Side-chain substitutions in a nanobody modelled against the toxin Doc

Target, the toxin Doc: MTHYLTLPEVLNLAERLRTSEVRDYGLLDSALARPQSSVFGQDAYPDIWEKAAALMESLARNHGLVDGNKRIAWYATWVFLHMNGHPLDAAFDVDEAERFVLDVCQGALDVPKIAAQLPKFAR

Starting nanobody, numbered sequentially along the chain: QVQLVESGGGLVQPGGRLRLSCAASGFTFGIISMQWYRQSPGTERELVAAIEMFFGVTDYGDSVKGRFTISRDNAKTTVYLEMNSLKPEDTATYYCSAPTSFGEYWGRGTQVTVSS

This is the structural model for those sequences.
Amino acid sequence: MTHYLTLPEVLNLAERLRTSEVRDYGLLDSALARPQSSVFGQDAYPDIWEKAAALMESLARNHGLVDGNKRIAWYATWVFLHMNGHPLDAAFDVDEAERFVLDVCQGALDVPKIAAQLPKFAR
Amino acid sequence: QVQLVESGGGLVQPGGRLRLSCAASGFTFGIISMQWYRQSPGTERELVAAIEMFFGVTDYGDSVKGRFTISRDNAKTTVYLEMNSLKPEDTATYYCSAPTSFGEYWGRGTQVTVSS
Repeated sequence: MTHYLTLPEVLNLAERLRTSEVRDYGLLDSALARPQSSVFGQDAYPDIWEKAAALMESLARNHGLVDGNKRIAWYATWVFLHMNGHPLDAAFDVDEAERFVLDVCQGALDVPKIAAQLPKFAR
Repeated sequence: QVQLVESGGGLVQPGGRLRLSCAASGFTFGIISMQWYRQSPGTERELVAAIEMFFGVTDYGDSVKGRFTISRDNAKTTVYLEMNSLKPEDTATYYCSAPTSFGEYWGRGTQVTVSS
């Protein structure tokens, strides 16, 4: 069973990042709902890495927060993956991860490409 | 288990400098940020500085911008607060805080006194 992030959980995370001013709650809700999307009665993102990628892309690009959308996209994605058995590797390459997150924010990577890259940061 | 230990406080003259340290230990799951707060008697605790642990994004209270610098040593899981151009109004107990995905942890605090 997949565990999905809720709006209260994401808002709590944003508070801990000191970036909790919300521009649009609907955009945050939309980002959190995207991994659960269905097409013709089936998961739009059946693979856990594709679910995480859809979440990350939407949080990074929907701009539901006034500030810190890049940071929330990274941390919320890894909280989601951790809840589903894929914790972040404490020894991950920080510079590589930063470039990756910036590419997601700038729209340089689509969901399949984000999904392909996320596992390289996992434990 | 989880422990935050502040050090480096003391008595200093106006215009002086101090370096505070906060060492974190016993954390088995991600610290999101490390933060310095301060409190004088009769006041609310206020943010001094924060550093987000992954991207290194910093935040400062308005009254300390340009005078204080927060930094992190990842190898030691330690954050530093370099305090320059200290003023009497900087006199307070300085607390280290470490918010995580599972809760917020606080140190005991270290006293900084700026007086002639």

All structures and effects on binding described here were predicted by computer, and none was measured in a laboratory.

The first mutant changed the starting nanobody, the initial reference, from Phe54 to Tyr. This CDR2 residue lay against the toxin's Trp74, Phe92, Val94 and Ala97, and its backbone hydrogen-bonded to Tyr75. The mutant came out behind in the prediction and could not be placed reliably. The added hydroxyl probably suited this nonpolar patch poorly.

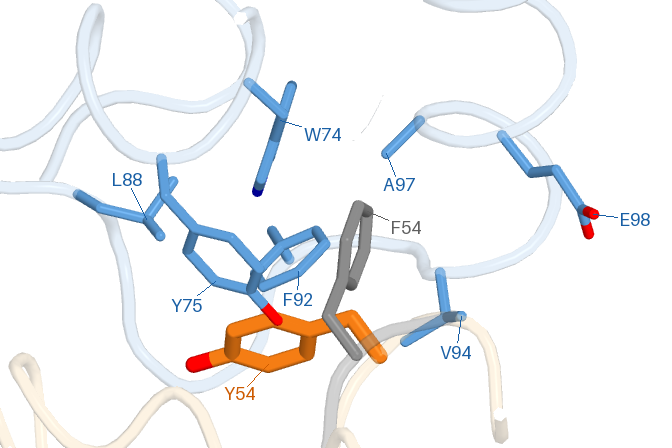
Phe54 to Tyr near the toxin's Trp74, Phe92 and Val94, with the old side chain gray, the new one orange and target residues blue. Here and below, any dashes link polar atoms that lie close in one sampled model; some don't hold up in repeat predictions, and the text doesn't count them.

Phe54 to Lys, at the same patch, was paired with Gln35 to Ser in CDR1, where glutamine had grazed the toxin's Arg16 and Arg18. The pair was predicted to be damaging, leaving the binding mode uncertain. Burying a charge is costly, although the serine may also have contributed.

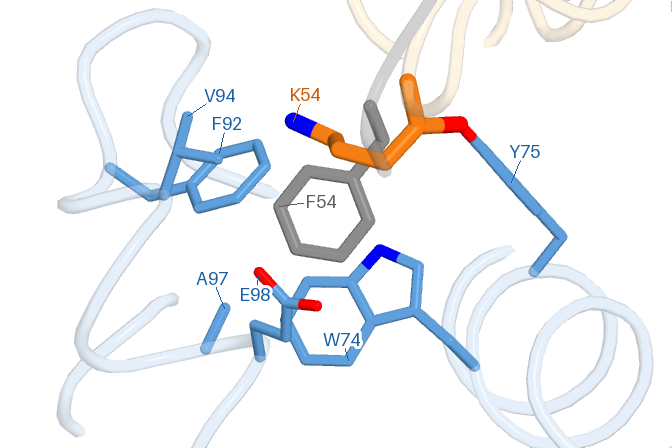
Phe54 to Lys beside the toxin's Trp74, Phe92 and Val94.

Asp59 to Asn altered a CDR2 residue that formed a salt bridge with the toxin's Arg18. The prediction put this mutant behind, without a dependable complex. Asparagine keeps the shape but loses the charge, so the charge probably mattered.

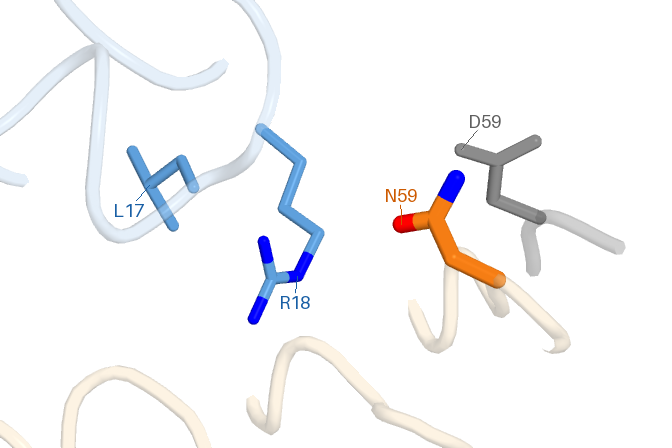
Asp59 to Asn near the toxin's Leu17 and Arg18.

Another mutant combined Gln35 to Tyr, Phe55 to Ile and Gly103 to Glu. Phe55, in CDR2, rested on the toxin's Arg71, Trp74, Glu98 and Val101, while Gln35 and CDR3's Gly103 only brushed Arg16. It came out behind in the prediction, its placement unresolved. Losing the broad ring was a plausible cause, but was not isolated.

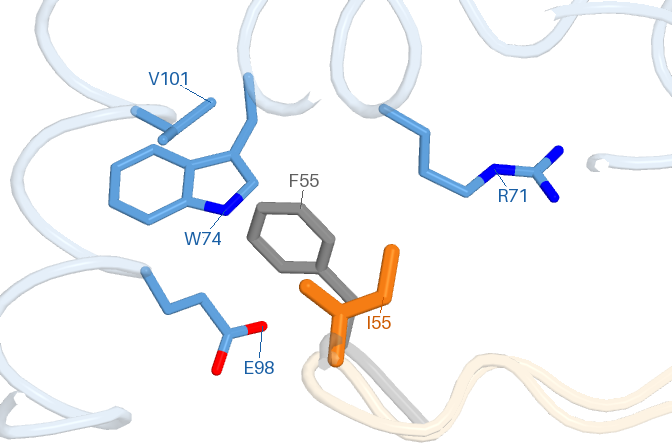
Phe55 to Ile, overlaid on the earlier pose, with the toxin's Arg71, Trp74, Glu98 and Val101.

In CDR3, Ser101 to Arg replaced a residue in marginal contact with the toxin's Val79. The substitution was predicted to be damaging and yielded no trustworthy arrangement. So faint an original contact did little to explain this.

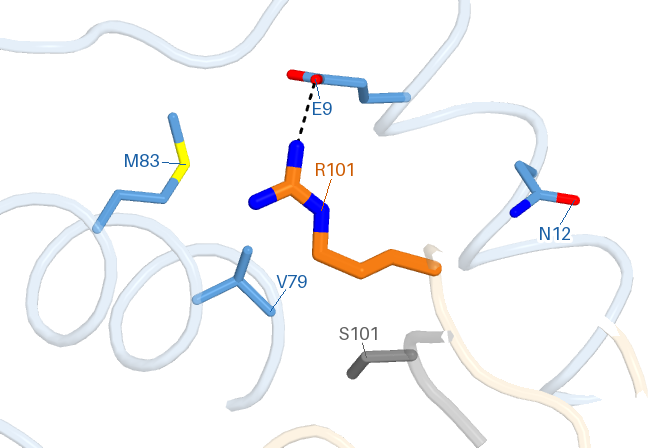
Ser101 to Arg near the toxin's Asn12, Val79 and Met83.

Phe29 to Ile and Ser33 to Leu, both in CDR1, accompanied Phe55 to Tyr. Phe29 had no stable partner, Ser33 hydrogen-bonded to the backbone of the toxin's Arg16, and Phe55 lay between Arg71 and Val101. The mutant fell behind in the prediction and was not convincingly docked. Leucine cannot make serine's side-chain hydrogen bond, but the individual effects were inseparable.

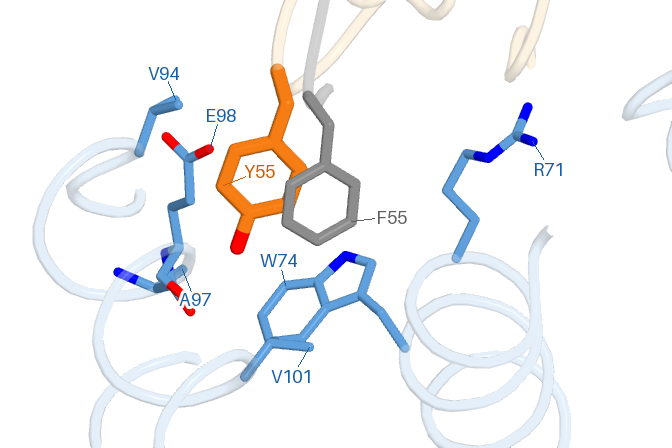
Phe55 to Tyr, overlaid on the earlier pose, among the toxin's Arg71, Trp74 and Val101.

Glu52 to Trp changed a CDR2 residue that touched the toxin's Arg71 and hydrogen-bonded to Tyr75. It was predicted to be damaging, and no reliable complex emerged. The bulky indole probably crowded a site better served by a carboxylate.

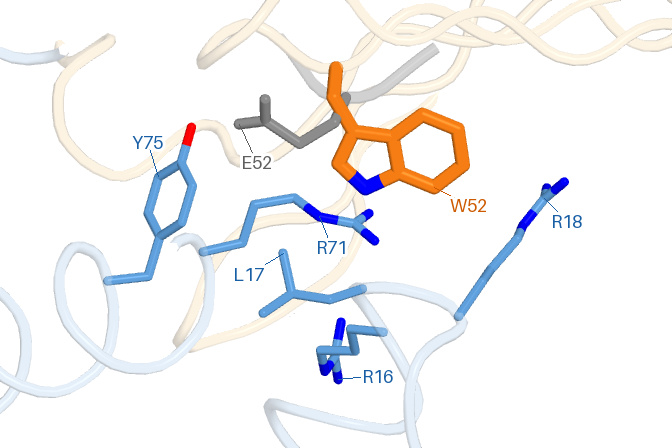
Glu52 to Trp beside the toxin's Arg71 and Tyr75.

Thr100 to Ser removed a methyl group from a CDR3 residue with a backbone hydrogen bond to the toxin's Arg16. This mutant came out behind in the prediction, its position in doubt. Serine could make the same bond, so the contacts offered no explanation.

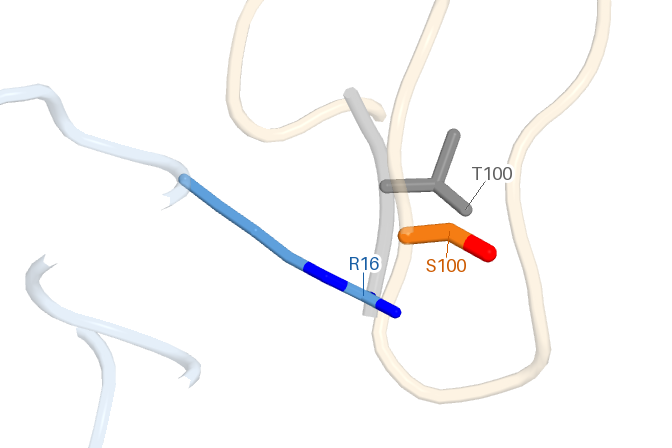
Thr100 to Ser next to the toxin's Arg16.

Gly30 to Phe added a ring at a CDR1 position with no lasting toxin contact. The substitution was predicted to be advantageous, and the mutant became the reference. The ring settled against the toxin's Tyr75, Trp78 and Leu88, probably burying hydrophobic surface that glycine had left unused.

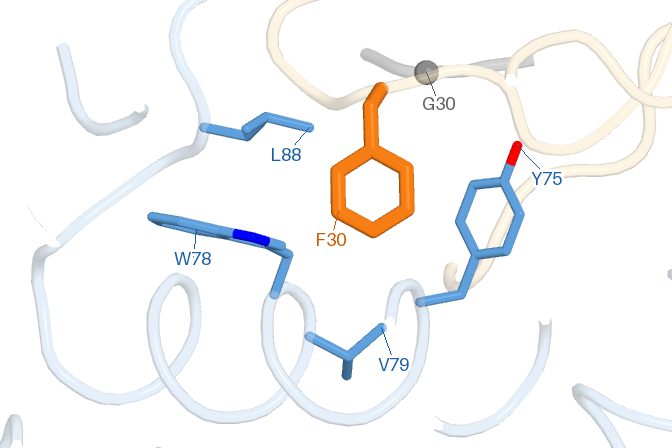
Gly30 to Phe with the toxin's Tyr75, Trp78 and Leu88.

Phe55 to Tyr was then made alone, where the ring now met the toxin's Lys70, Arg71, Trp74, Glu98 and Val101. The mutant came out far behind in the prediction and lacked a credible binding mode. The site apparently had no room or suitable partner for the hydroxyl.

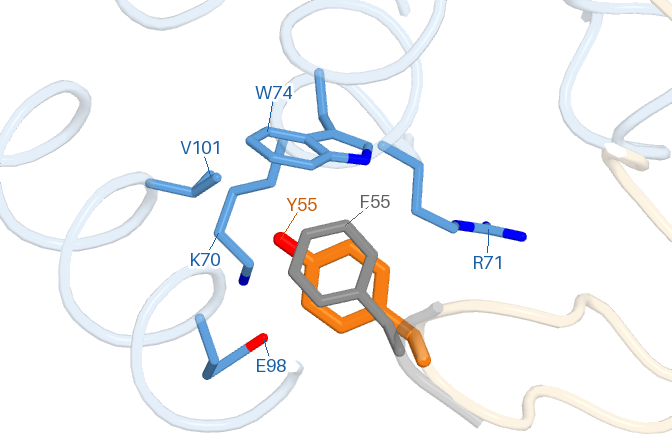
Phe55 to Tyr among the toxin's Lys70, Arg71, Trp74, Glu98 and Val101.

Phe54 to Leu replaced the ring lying against the toxin's Trp74, Tyr75, Phe92, Val94 and Ala97. This mutant came out ahead in the prediction and took over as the reference. Leucine retained Trp74, Phe92 and Val94. The nanobody's Phe55 gained contact with Leu102 and its Leu47 with Arg18, while a backbone hydrogen bond to Arg16 passed from Gly103 to Ser101. A smaller nonpolar side chain may have let the loop seat better.

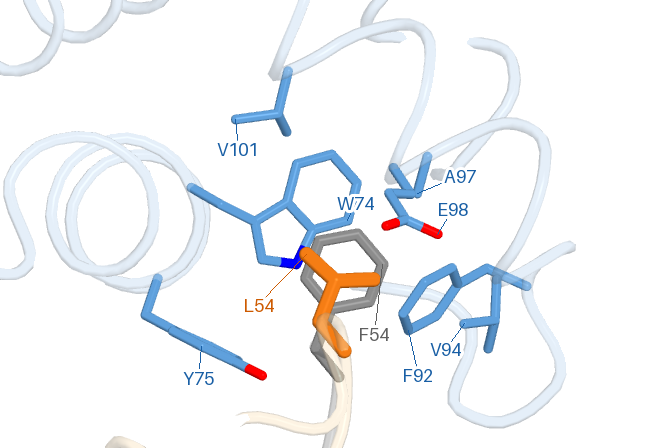
Phe54 to Leu against the toxin's Trp74, Phe92 and Val94.

Ile32 to Gly, Asp59 to Lys and Ser101 to Arg were introduced together. Ile32, in CDR1, touched the toxin's Arg16, Leu17 and Tyr75, Asp59 paired with Arg18, and Ser101 made a backbone hydrogen bond to Arg16. The combination was predicted to be severely damaging, with no dependable placement. Lost packing and positive charges near the toxin's arginines could each have contributed.

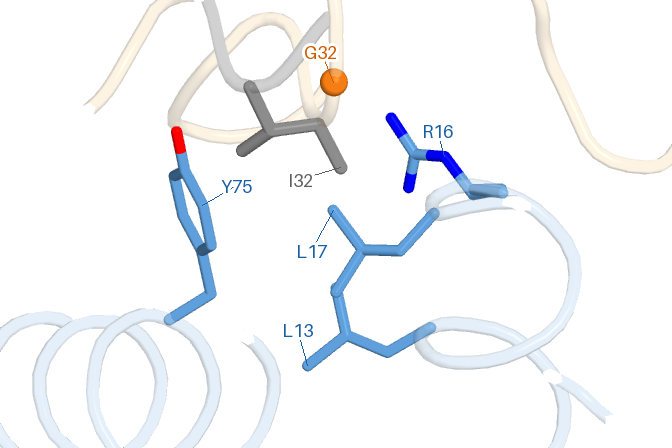
Ile32 to Gly near the toxin's Arg16, Leu17 and Tyr75.

Phe29 to Asp was combined with Val57 to Ile. Phe29 by then touched the toxin's His82, and Val57, in CDR2, leaned on Arg71. The pair came out ahead in the prediction and was carried into the reference. Ile57 kept the Arg71 contact, while Asp29 had no regular partner. Fuller packing or a more polar exposed position might have helped, but neither was tested alone.

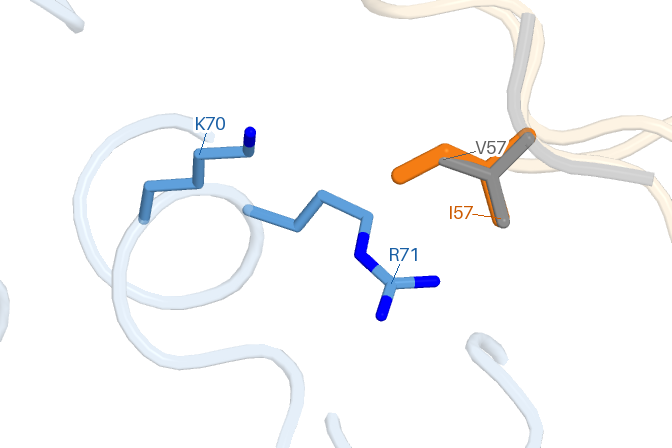
Val57 to Ile beside the toxin's Lys70 and Arg71.

Leu54 to Met came with Pro99 to Ile. Leu54 was then touching the toxin's Trp74, Phe92 and Ala97, and Pro99, in CDR3, adjoined Arg16. The prediction placed the mutant behind. Met54 exchanged Phe92 for Glu98, and Ile99 stayed on Arg16. The nanobody's Ile32, Phe55 and Phe102 lost contact with the toxin's Arg16, Leu102 and Val79, respectively, suggesting that one or both substitutions loosened the fit.

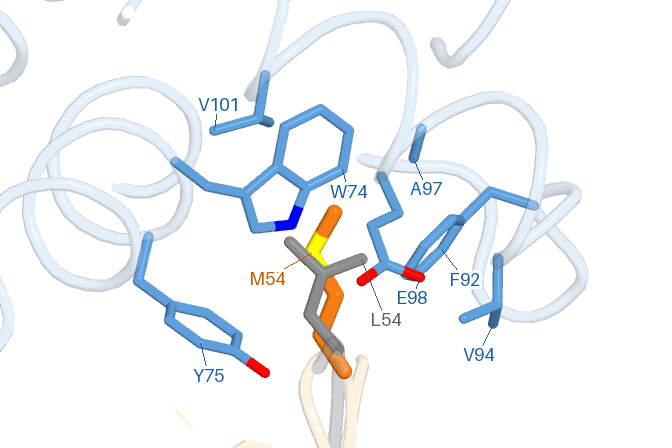
Leu54 to Met near the toxin's Trp74, Phe92, Ala97 and Glu98.

Ile32 to Lys was joined with Phe55 to Tyr. Ile32 contacted the toxin's Arg16, Leu17 and Tyr75, while Phe55 spanned Lys70, Arg71, Glu98, Val101 and Leu102. The mutant came out far behind in the prediction, its orientation undetermined. Tyr55 alone had been strongly unfavorable, so any further cost of lysine was unclear.

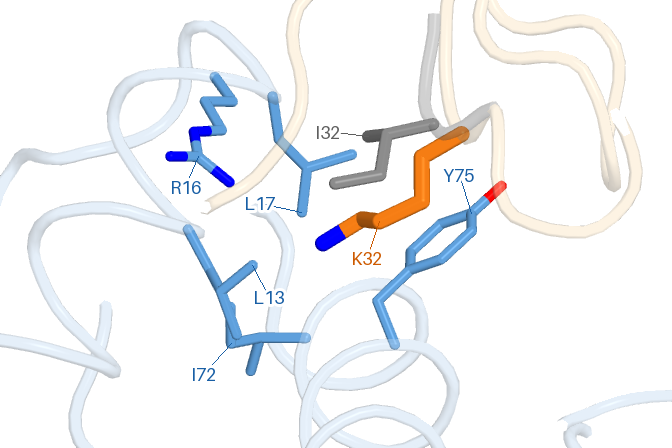
Ile32 to Lys, overlaid on the earlier pose, near the toxin's Arg16, Leu17 and Tyr75.

Ile32 to Phe, Pro99 to Tyr and Ser101 to Asn changed three neighbors of the toxin's Arg16, with Ile32 also touching Leu17 and Tyr75. Together they were predicted to be advantageous and gave a new reference. Phe32 met the toxin's Leu13, Tyr75 and Val79, Tyr99 met Leu13 and Arg16, and Asn101 hydrogen-bonded to His82. The nanobody's Asp29 and Glu104 gained salt bridges to Arg123 and Arg16, and its Phe30 shifted from Trp78 to Phe92, while Leu54 lost Ala97 and Thr100 lost its bond to Arg16. The rings probably covered more helical surface, although no substitution could be credited individually.

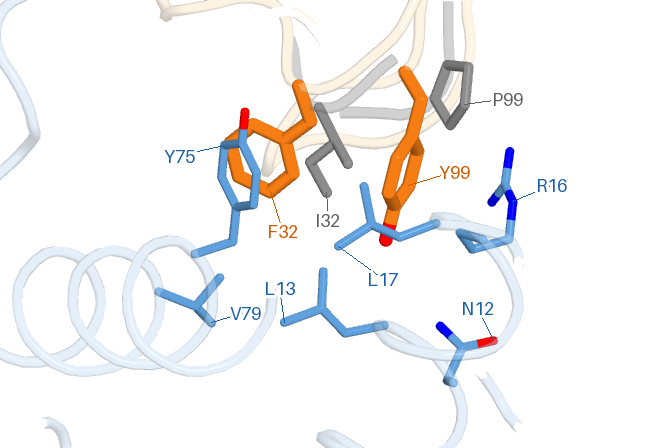
Ile32 to Phe and Pro99 to Tyr with the toxin's Leu13, Arg16, Tyr75 and Val79.

This mutant was the best overall, far ahead of the starting nanobody in the prediction and with a confidently modelled interface. It carried Asp29, Phe30, Phe32, Leu54, Ile57, Tyr99 and Asn101.

Final nanobody: QVQLVESGGGLVQPGGRLRLSCAASGFTDFIFSMQWYRQSPGTERELVAAIEMLFGITDYGDSVKGRFTISRDNAKTTVYLEMNSLKPEDTATYYCSAYTNFGEYWGRGTQVTVSS

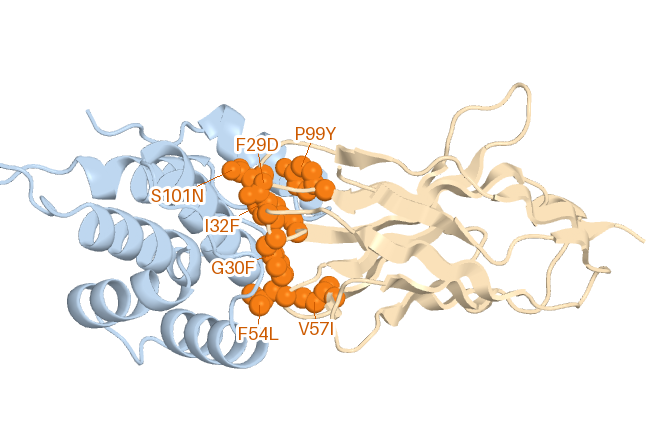
The final complex, with the toxin pale blue, the nanobody pale orange and side chains differing from the start as orange spheres.

The predictions favored a hydrophobic center around the toxin's Trp74 and Tyr75, supplied by the nanobody's Phe30, Leu54 and Phe55, each supported by a single-substitution comparison. Phe32, Ile57, Tyr99 and Asn101 added to this interface, but were favored only in combinations. Acidic side chains suited the toxin's arginines: Asp59 paired with Arg18, Glu104 with Arg16 and Asp29 with Arg123, while Glu52 lay beside Arg71 and bonded to Tyr75. Only at 52 and 59 was the acid tested by lone replacement. The predictions disfavored tyrosine at nanobody positions 54 and 55, tryptophan at 52, loss of charge at 59, serine at 100 and arginine at 101. Lysine at 32, 54 or 59 appeared only in combinations that came out behind.